Side-chain substitutions in a minibinder against a peptidase

This site on the target, a peptidase, poses a mixed chemical problem. Its loops and strands set charged side chains and exposed backbone beside phenylalanines and leucines, so a binder must cover nonpolar surface without stranding polar groups away from water. Every effect on binding described here comes from a computer model's assessment of the interface, and neither structures nor outcomes are measured.

Target sequence: MGGGGINDLIDCSELIMDEKLLNFFGSKECEFITCYGESMEPLIKDGSICVIDRNKTFKNKSICVINTRDGLFIKQVLKQDDGVILHSLNPLYEDIFYKNGDFLLIGVVIGELSRL

Starting minibinder, 94 residues: QDYTQFVKKELPVEEYKKAQGLTKEDAEDQRFTVLFAISNIAQEEGLDLKKDPEKLAKLAKKRIQQIKDLTKKAKKYINKALDRALEKAKKENN

Folding the sequences together gives this model.
Amino acid sequence: MGGGGINDLIDCSELIMDEKLLNFFGSKECEFITCYGESMEPLIKDGSICVIDRNKTFKNKSICVINTRDGLFIKQVLKQDDGVILHSLNPLYEDIFYKNGDFLLIGVVIGELSRL
Amino acid sequence: QDYTQFVKKELPVEEYKKAQGLTKEDAEDQRFTVLFAISNIAQEEGLDLKKDPEKLAKLAKKRIQQIKDLTKKAKKYINKALDRALEKAKKENN
């Protein structure tokens, strides 16, 4: 059901990064992925490149890349005692709950690159 | 039962919070970070408690050292918890 479904899947591909971009984001080990869909609009636009840091401490309500049985998503992650809620910043999309064991947090989104 | 379940037991939030002088929220966040890192390593490397648990724990410690906003004291505490979890997992293993 709902937001963050198949149309919001991200494409994880390797990108060559300029040293200036790495310094801007404060990490030499960040990764770049392409995000599709509108579930995180207006913050993250369809087709944007998201910057992921796998070595950053998770903080509650961080935007993260999450792998689930339903696919790979980019969502705001809300901690629960027995799982997480994947929250879409676009209010047209519903929250989705995954219990512990049903998701993998891939990394924290620390930035995004979009066209004007 | 996977390695993260044993780590949860060896890294209880209240004891970690007190040892590190953290808020409950920060201690929970750091604990989640450790668990996420282990799960990612297990998936990426195809490891579990039946497939080279020593390597899984070793890689987990390496990943923990790379986490930039953990203090040296926190990393040391977590490493000990990882060791205890491994020992208990090996005793209860299958």

Each step makes one substitution in the incumbent, the best binder so far, and is judged against it.

1. Q: What happens on changing glutamate 28 to arginine, in helix 3?
A: The variant ranks far lower. Glu28 forms a salt bridge with target Lys79, whereas with arginine the model finds no reliable binding arrangement. Bringing two positive charges together is a plausible cause. The starting design remains the incumbent.

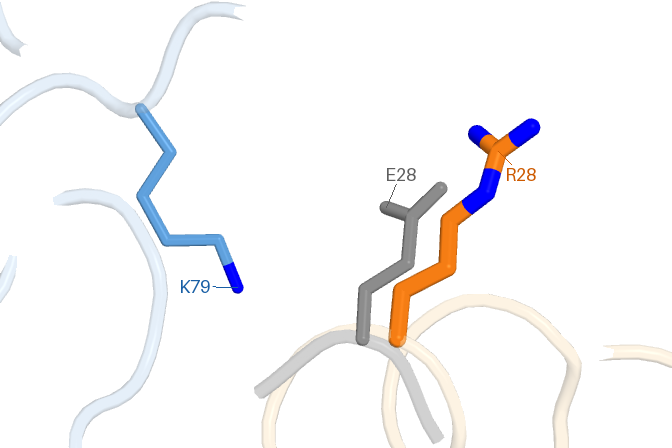
Glutamate 28 to arginine, with the old side chain gray, the new one orange and target Lys79 blue. The close-ups each come from a single predicted structure, whose polar contacts are dashed; a bond that most other predictions lack is treated as absent in the text.

2. Q: How does its neighbor respond to changing aspartate 29 to leucine?
A: Predicted affinity decreases sharply. Aspartate rests against target Phe58 and Lys59, hydrogen-bonds to the Asn60 backbone and pairs with Lys79. Leucine can supply neither polar interaction, which may be why the complex becomes uncertain. Aspartate stays.

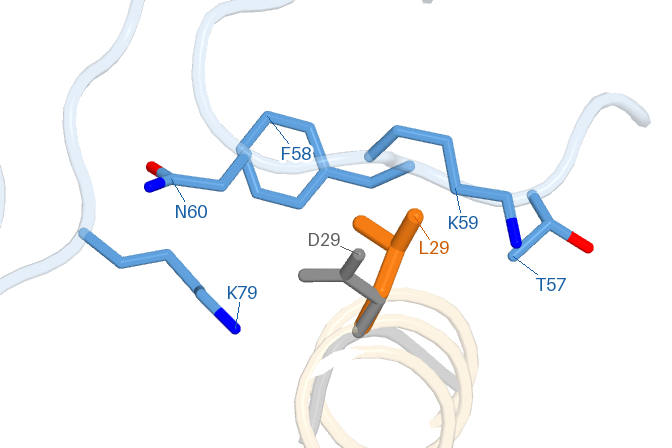
Aspartate 29 to leucine, overlaid on the earlier pose, with target Phe58, Lys59, Asn60 and Lys79.

3. Q: What about arginine 63 to proline, in helix 4?
A: It is predicted to be very damaging and is dropped. Arg63 only grazes target Asn55, so lost contact hardly explains why the variant cannot be placed with confidence. Proline lacks a backbone amide hydrogen and may disrupt the helix.

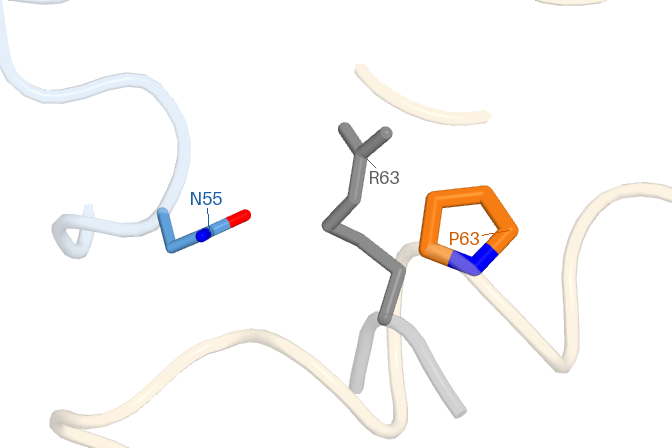
Arginine 63 to proline, beside target Asn55.

4. Q: How does isoleucine 67 to glutamate fare, in a binder loop?
A: It ranks far worse. Ile67 lightly touches target Asn55 and Thr57, and the glutamate variant has no dependable bound position. A charge may be costly where the loop approaches the target, though such faint contacts leave the cause open. Isoleucine is retained.

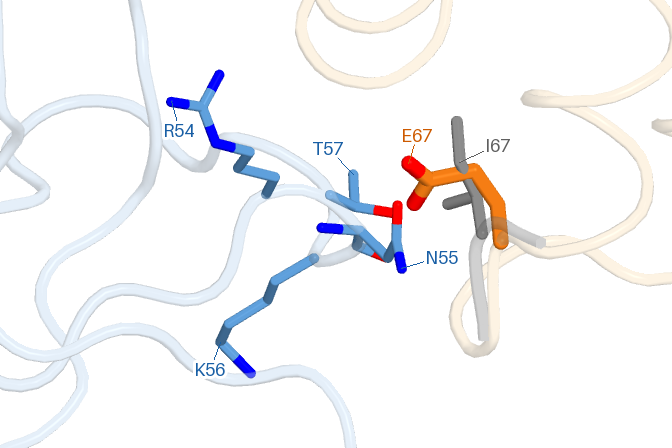
Isoleucine 67 to glutamate, overlaid on the earlier pose, with target Arg54 through Thr57.

5. Q: What follows from lysine 68 to glutamate, in the same loop?
A: The ranking is essentially unchanged, and the incumbent stands. The salt bridge to target Asp53 gives way to a close pair of like charges, but the backbone hydrogen bond with target Asn55 survives, and glutamate packs against target Lys28 and Asn55. Contacts elsewhere are both gained and lost, so compensation may hide the cost of reversing the charge.

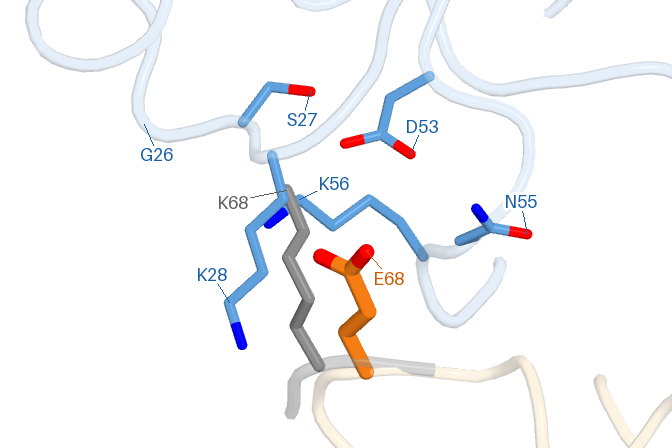
Lysine 68 to glutamate, with target Lys28, Asp53 and Asn55.

6. Q: What is the effect of aspartate 26 to asparagine, in helix 3?
A: The design ranks lower and is set aside. Aspartate makes a salt bridge with target Lys59, which the neutral amide scarcely reaches. Binder Glu28 and Glu44 also lose their salt bridges. Since the two side chains are similar in shape, the charge probably matters here.

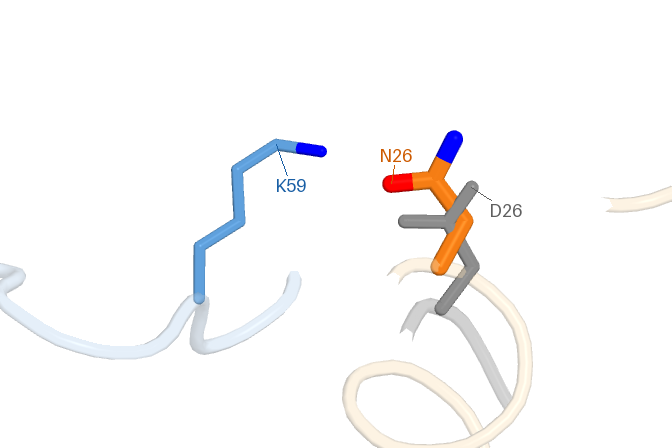
Aspartate 26 to asparagine, beside target Lys59.

7. Q: How does the loop respond to aspartate 69 to tyrosine?
A: Predicted affinity decreases greatly, so aspartate stays. Asp69 lies against target Thr57 and hydrogen-bonds to both its side chain and its backbone. Tyrosine yields no convincing complex, perhaps because its large ring cannot reproduce that close polar fit.

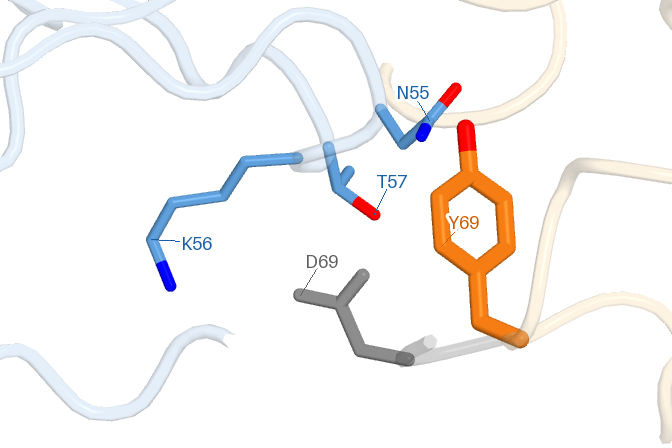
Aspartate 69 to tyrosine, with target Asn55, Lys56 and Thr57.

8. Q: Where does glutamate 25 to lysine, in helix 3, leave the design?
A: It ranks far below the incumbent. Glu25 only brushes target Asn60 and Lys79, yet lysine leaves the binder's placement in doubt. Direct contacts do not explain this, although repulsion from the target's nearby lysines could contribute.

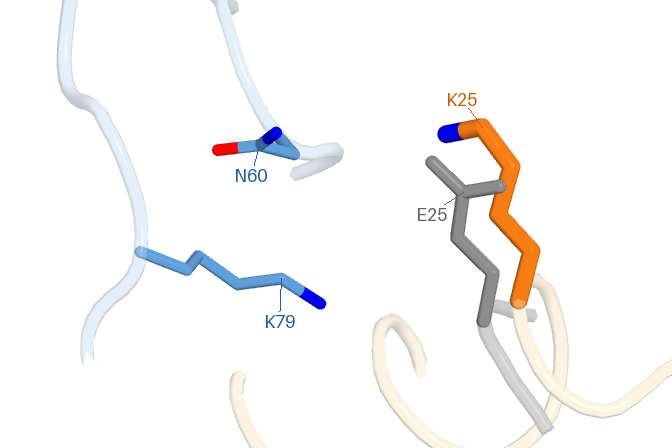
Glutamate 25 to lysine, with target Asn60 and Lys79.

9. Q: Back in the loop, what does aspartate 69 to proline do?
A: The substitution is predicted to be severely damaging, and no reliable complex emerges. Proline restricts the backbone and has no polar side chain to offer target Thr57. Together with the tyrosine result, this suggests that aspartate's compact hydrogen bonding is important. Asp69 is kept.

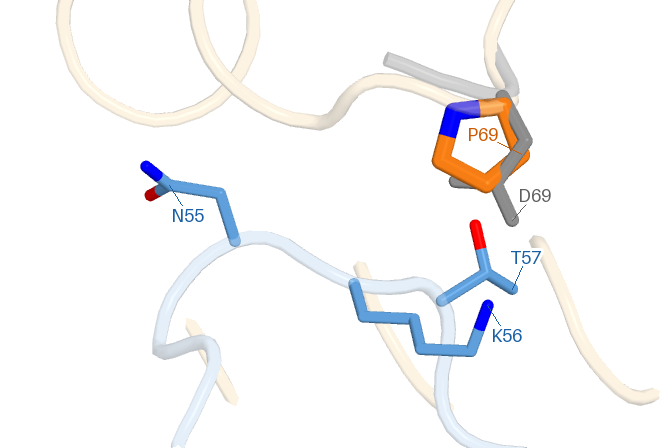
Aspartate 69 to proline, with target Asn55, Lys56 and Thr57.

10. Q: What comes of lysine 68 to histidine, one position earlier?
A: The variant ranks far higher and becomes the incumbent. Histidine trades the salt bridge with target Asp53 for a hydrogen bond and packs against both Asp53 and Asn55. It keeps the backbone-to-backbone bond with Asn55 and also hydrogen-bonds to that backbone through its side chain. A compact polar ring seems to suit these groups better than a flexible charged chain. Elsewhere, binder Gln43 gains a hydrogen bond to the target's Phe103 backbone and binder Asn40 and Ile67 gain packing, while binder Glu28 and Glu44 lose their salt bridges.

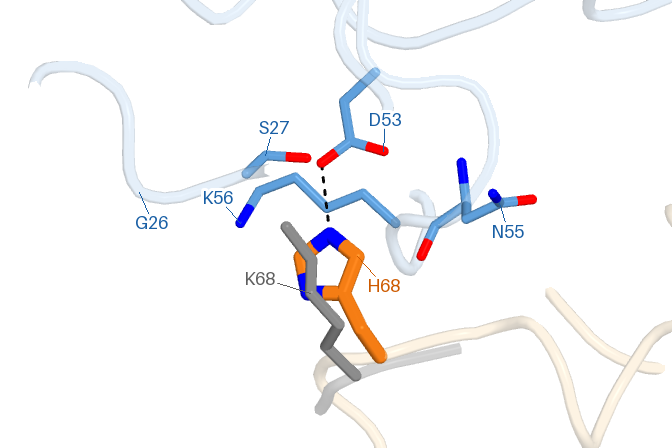
Lysine 68 to histidine, with target Asp53, Asn55 and Lys56.

11. Q: With His68 carried forward, how does asparagine 40 to isoleucine fare in helix 3?
A: It ranks much worse and is discarded. Asn40 sits against target Leu104 and hydrogen-bonds to the backbone of Leu105. Isoleucine gives no trustworthy bound structure, suggesting that the backbone needs a polar partner even among leucines.

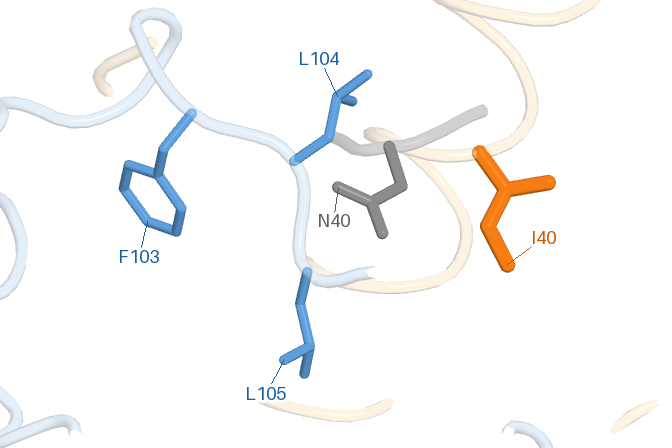
Asparagine 40 to isoleucine, overlaid on the earlier pose, with target Phe103, Leu104 and Leu105.

12. Q: And glutamate 44 to leucine, a turn further along?
A: A large decrease in predicted affinity follows, so glutamate stays. In the incumbent, Glu44 simply packs against target Leu104. Leucine might seem a natural match, but the binding geometry becomes uncertain, for reasons this contact does not reveal.

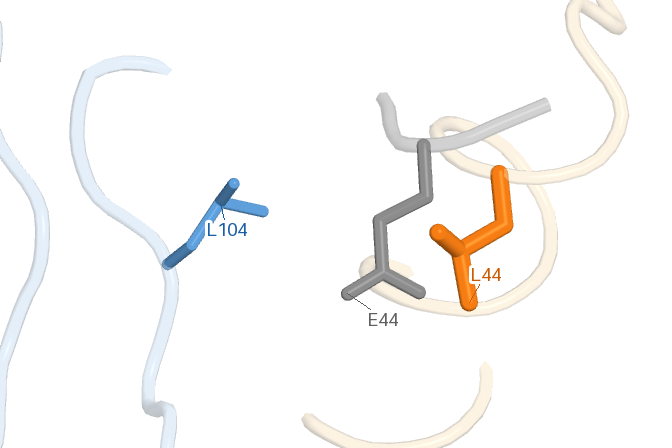
Glutamate 44 to leucine, overlaid on the earlier pose, with target Leu104.

13. Q: What does histidine 68 to phenylalanine do in the loop?
A: The design ranks far lower, and His68 remains. Phenylalanine keeps a ring but cannot make histidine's side-chain hydrogen bonds to target Asp53 and Asn55, and the model no longer settles on a complex. Lysine and glutamate both allowed one, so this position appears to need polarity.

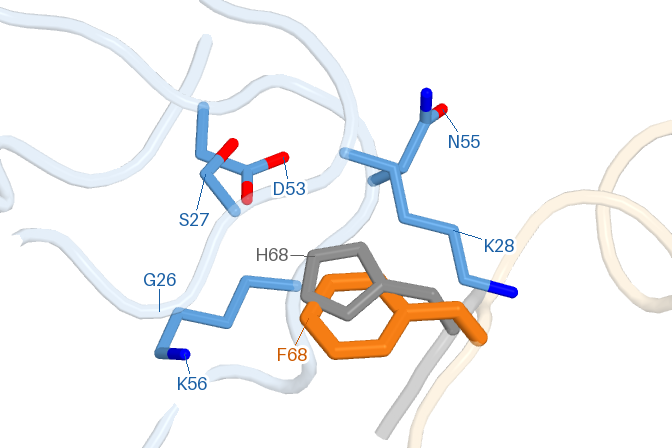
Histidine 68 to phenylalanine, with target Lys28, Asp53 and Asn55.

14. Q: How does threonine 33 to phenylalanine, in helix 3, compare?
A: It ranks worse and is not kept. Threonine touches target Thr57 and hydrogen-bonds to the Phe58 backbone, whereas phenylalanine packs against both without that bond. Binder Asp29 and Gln43 also lose hydrogen bonds to target backbone. The added bulk apparently fails to repay these losses.

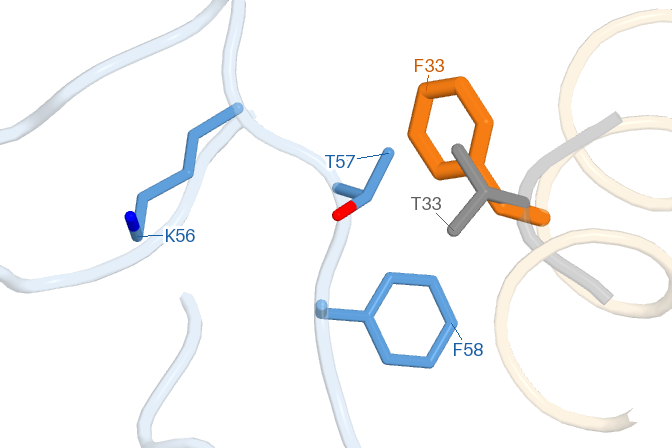
Threonine 33 to phenylalanine, with target Lys56, Thr57 and Phe58.

15. Q: What results from leucine 70 to arginine, in the loop?
A: Predicted affinity decreases steeply, and leucine stays. Leu70 rests on target Thr57, which arginine hardly contacts. Binder Ile67 also loses its packing against target Lys56 and Thr57, and binder Gln43 its backbone partner. Leucine may help seat the whole loop.

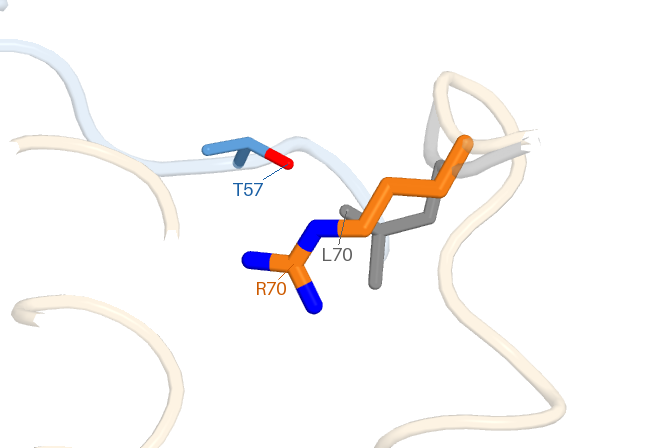
Leucine 70 to arginine, beside target Thr57.

16. Q: How does aspartate 29 to leucine fare now that the binder carries His68?
A: Again it ranks far worse and is rejected. Asp29 still bonds to the target's Asn60 backbone and Lys79 in the incumbent, and leucine again leaves no credible complex. The altered loop does not seem to relieve the need for a polar group here.

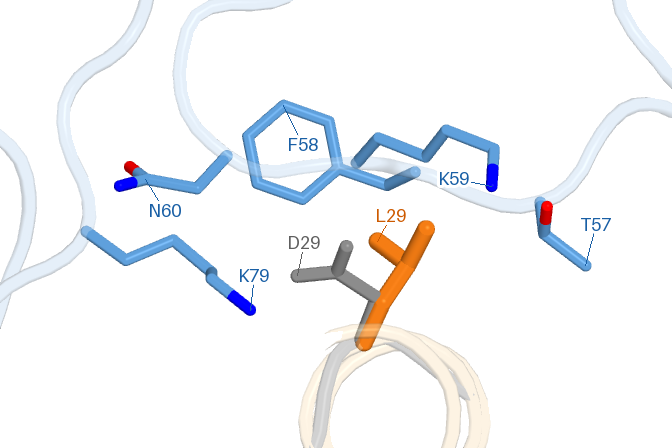
Aspartate 29 to leucine, overlaid on the earlier pose, with target Lys59, Asn60 and Lys79.

17. Q: What about aspartate 29 to asparagine?
A: This is predicted to be tolerated, ranking about level with the incumbent without replacing it. Asparagine gives up the salt bridge to target Lys79 but preserves the packing on Lys59 and the hydrogen bond to the Asn60 backbone. Set beside leucine, it implies that hydrogen bonding matters more than charge at this position.

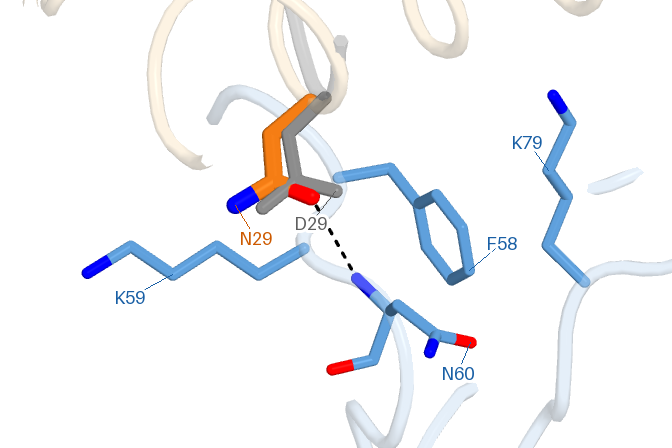
Aspartate 29 to asparagine, with target Lys59, Asn60 and Lys79.

18. Q: Where does isoleucine 67 to leucine, in the loop, rank?
A: It ranks about the same, and isoleucine stays. Leucine holds on to target Asn55 and Thr57 but loses Lys56. Binder Glu28 regains its salt bridge as binder Gln43 loses its hydrogen bond. Either nonpolar isomer seems to serve, unlike glutamate in the starting design.

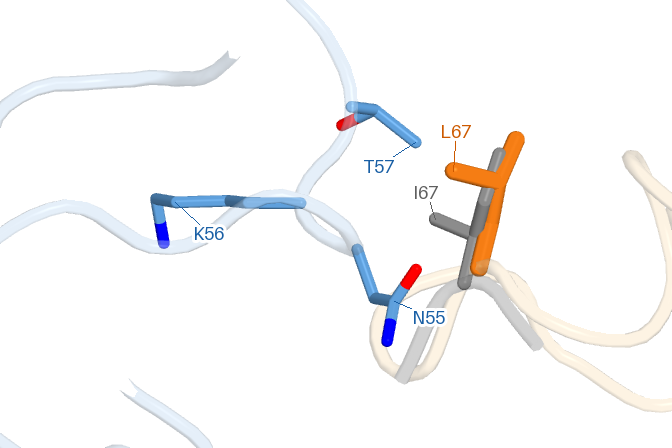
Isoleucine 67 to leucine, with target Asn55, Lys56 and Thr57.

19. Q: What is the effect of phenylalanine 32 to aspartate, in helix 3?
A: It is predicted to be advantageous, and the variant becomes the incumbent. Phenylalanine lies against target Phe58 and Lys79. Aspartate lets go of Phe58 but still packs on Lys79 and adds a salt bridge to it, while binder Phe36 gains contact with target Val84. Pairing the lysine's charge seems worth more than covering it with a ring.

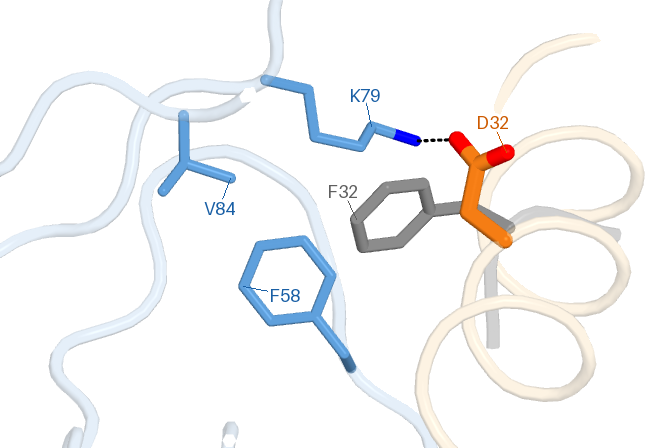
Phenylalanine 32 to aspartate, with target Phe58, Lys79 and Val84.

The best design overall combines lysine 68 to histidine with phenylalanine 32 to aspartate. It ranks far higher than the start, and its interface is predicted with confidence.

Final sequence: QDYTQFVKKELPVEEYKKAQGLTKEDAEDQRDTVLFAISNIAQEEGLDLKKDPEKLAKLAKKRIQQIHDLTKKAKKYINKALDRALEKAKKENN

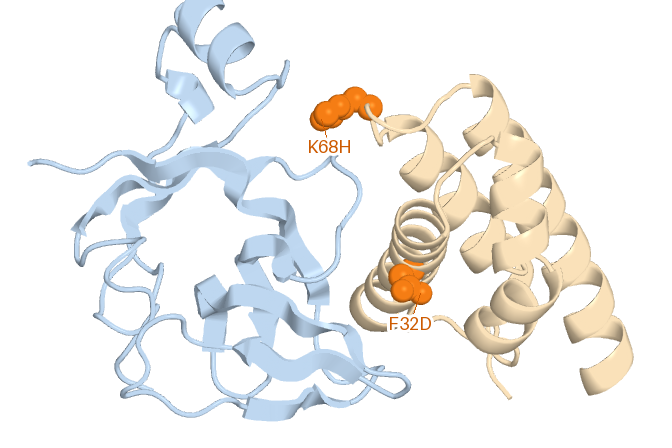
The final complex, with the target pale blue, the binder pale orange and the side chains that differ from the start as orange spheres.

On binder helix 3, the predictions favor aspartates at positions 26 and 32, facing target Lys59 and Lys79. They also favor small polar side chains that reach target backbone: aspartate or asparagine at 29, threonine at 33 and asparagine at 40. Binder Phe36 covers the target's nonpolar patch of Phe58, Val84, Phe103 and Leu105, although no substitution tests it.

In the binder loop, the favored pattern is histidine at 68 against target Asp53 and Asn55, and aspartate at 69 against target Lys56 and Thr57, flanked by isoleucine or leucine at 67 and leucine at 70.

The predictions disfavor positive charge at binder positions 25, 28 and 70, glutamate at 67, leucine at 44 and proline at 63 or 69. Above all, they argue against exchanging a side chain that hydrogen-bonds to this target's backbone for a hydrophobic one.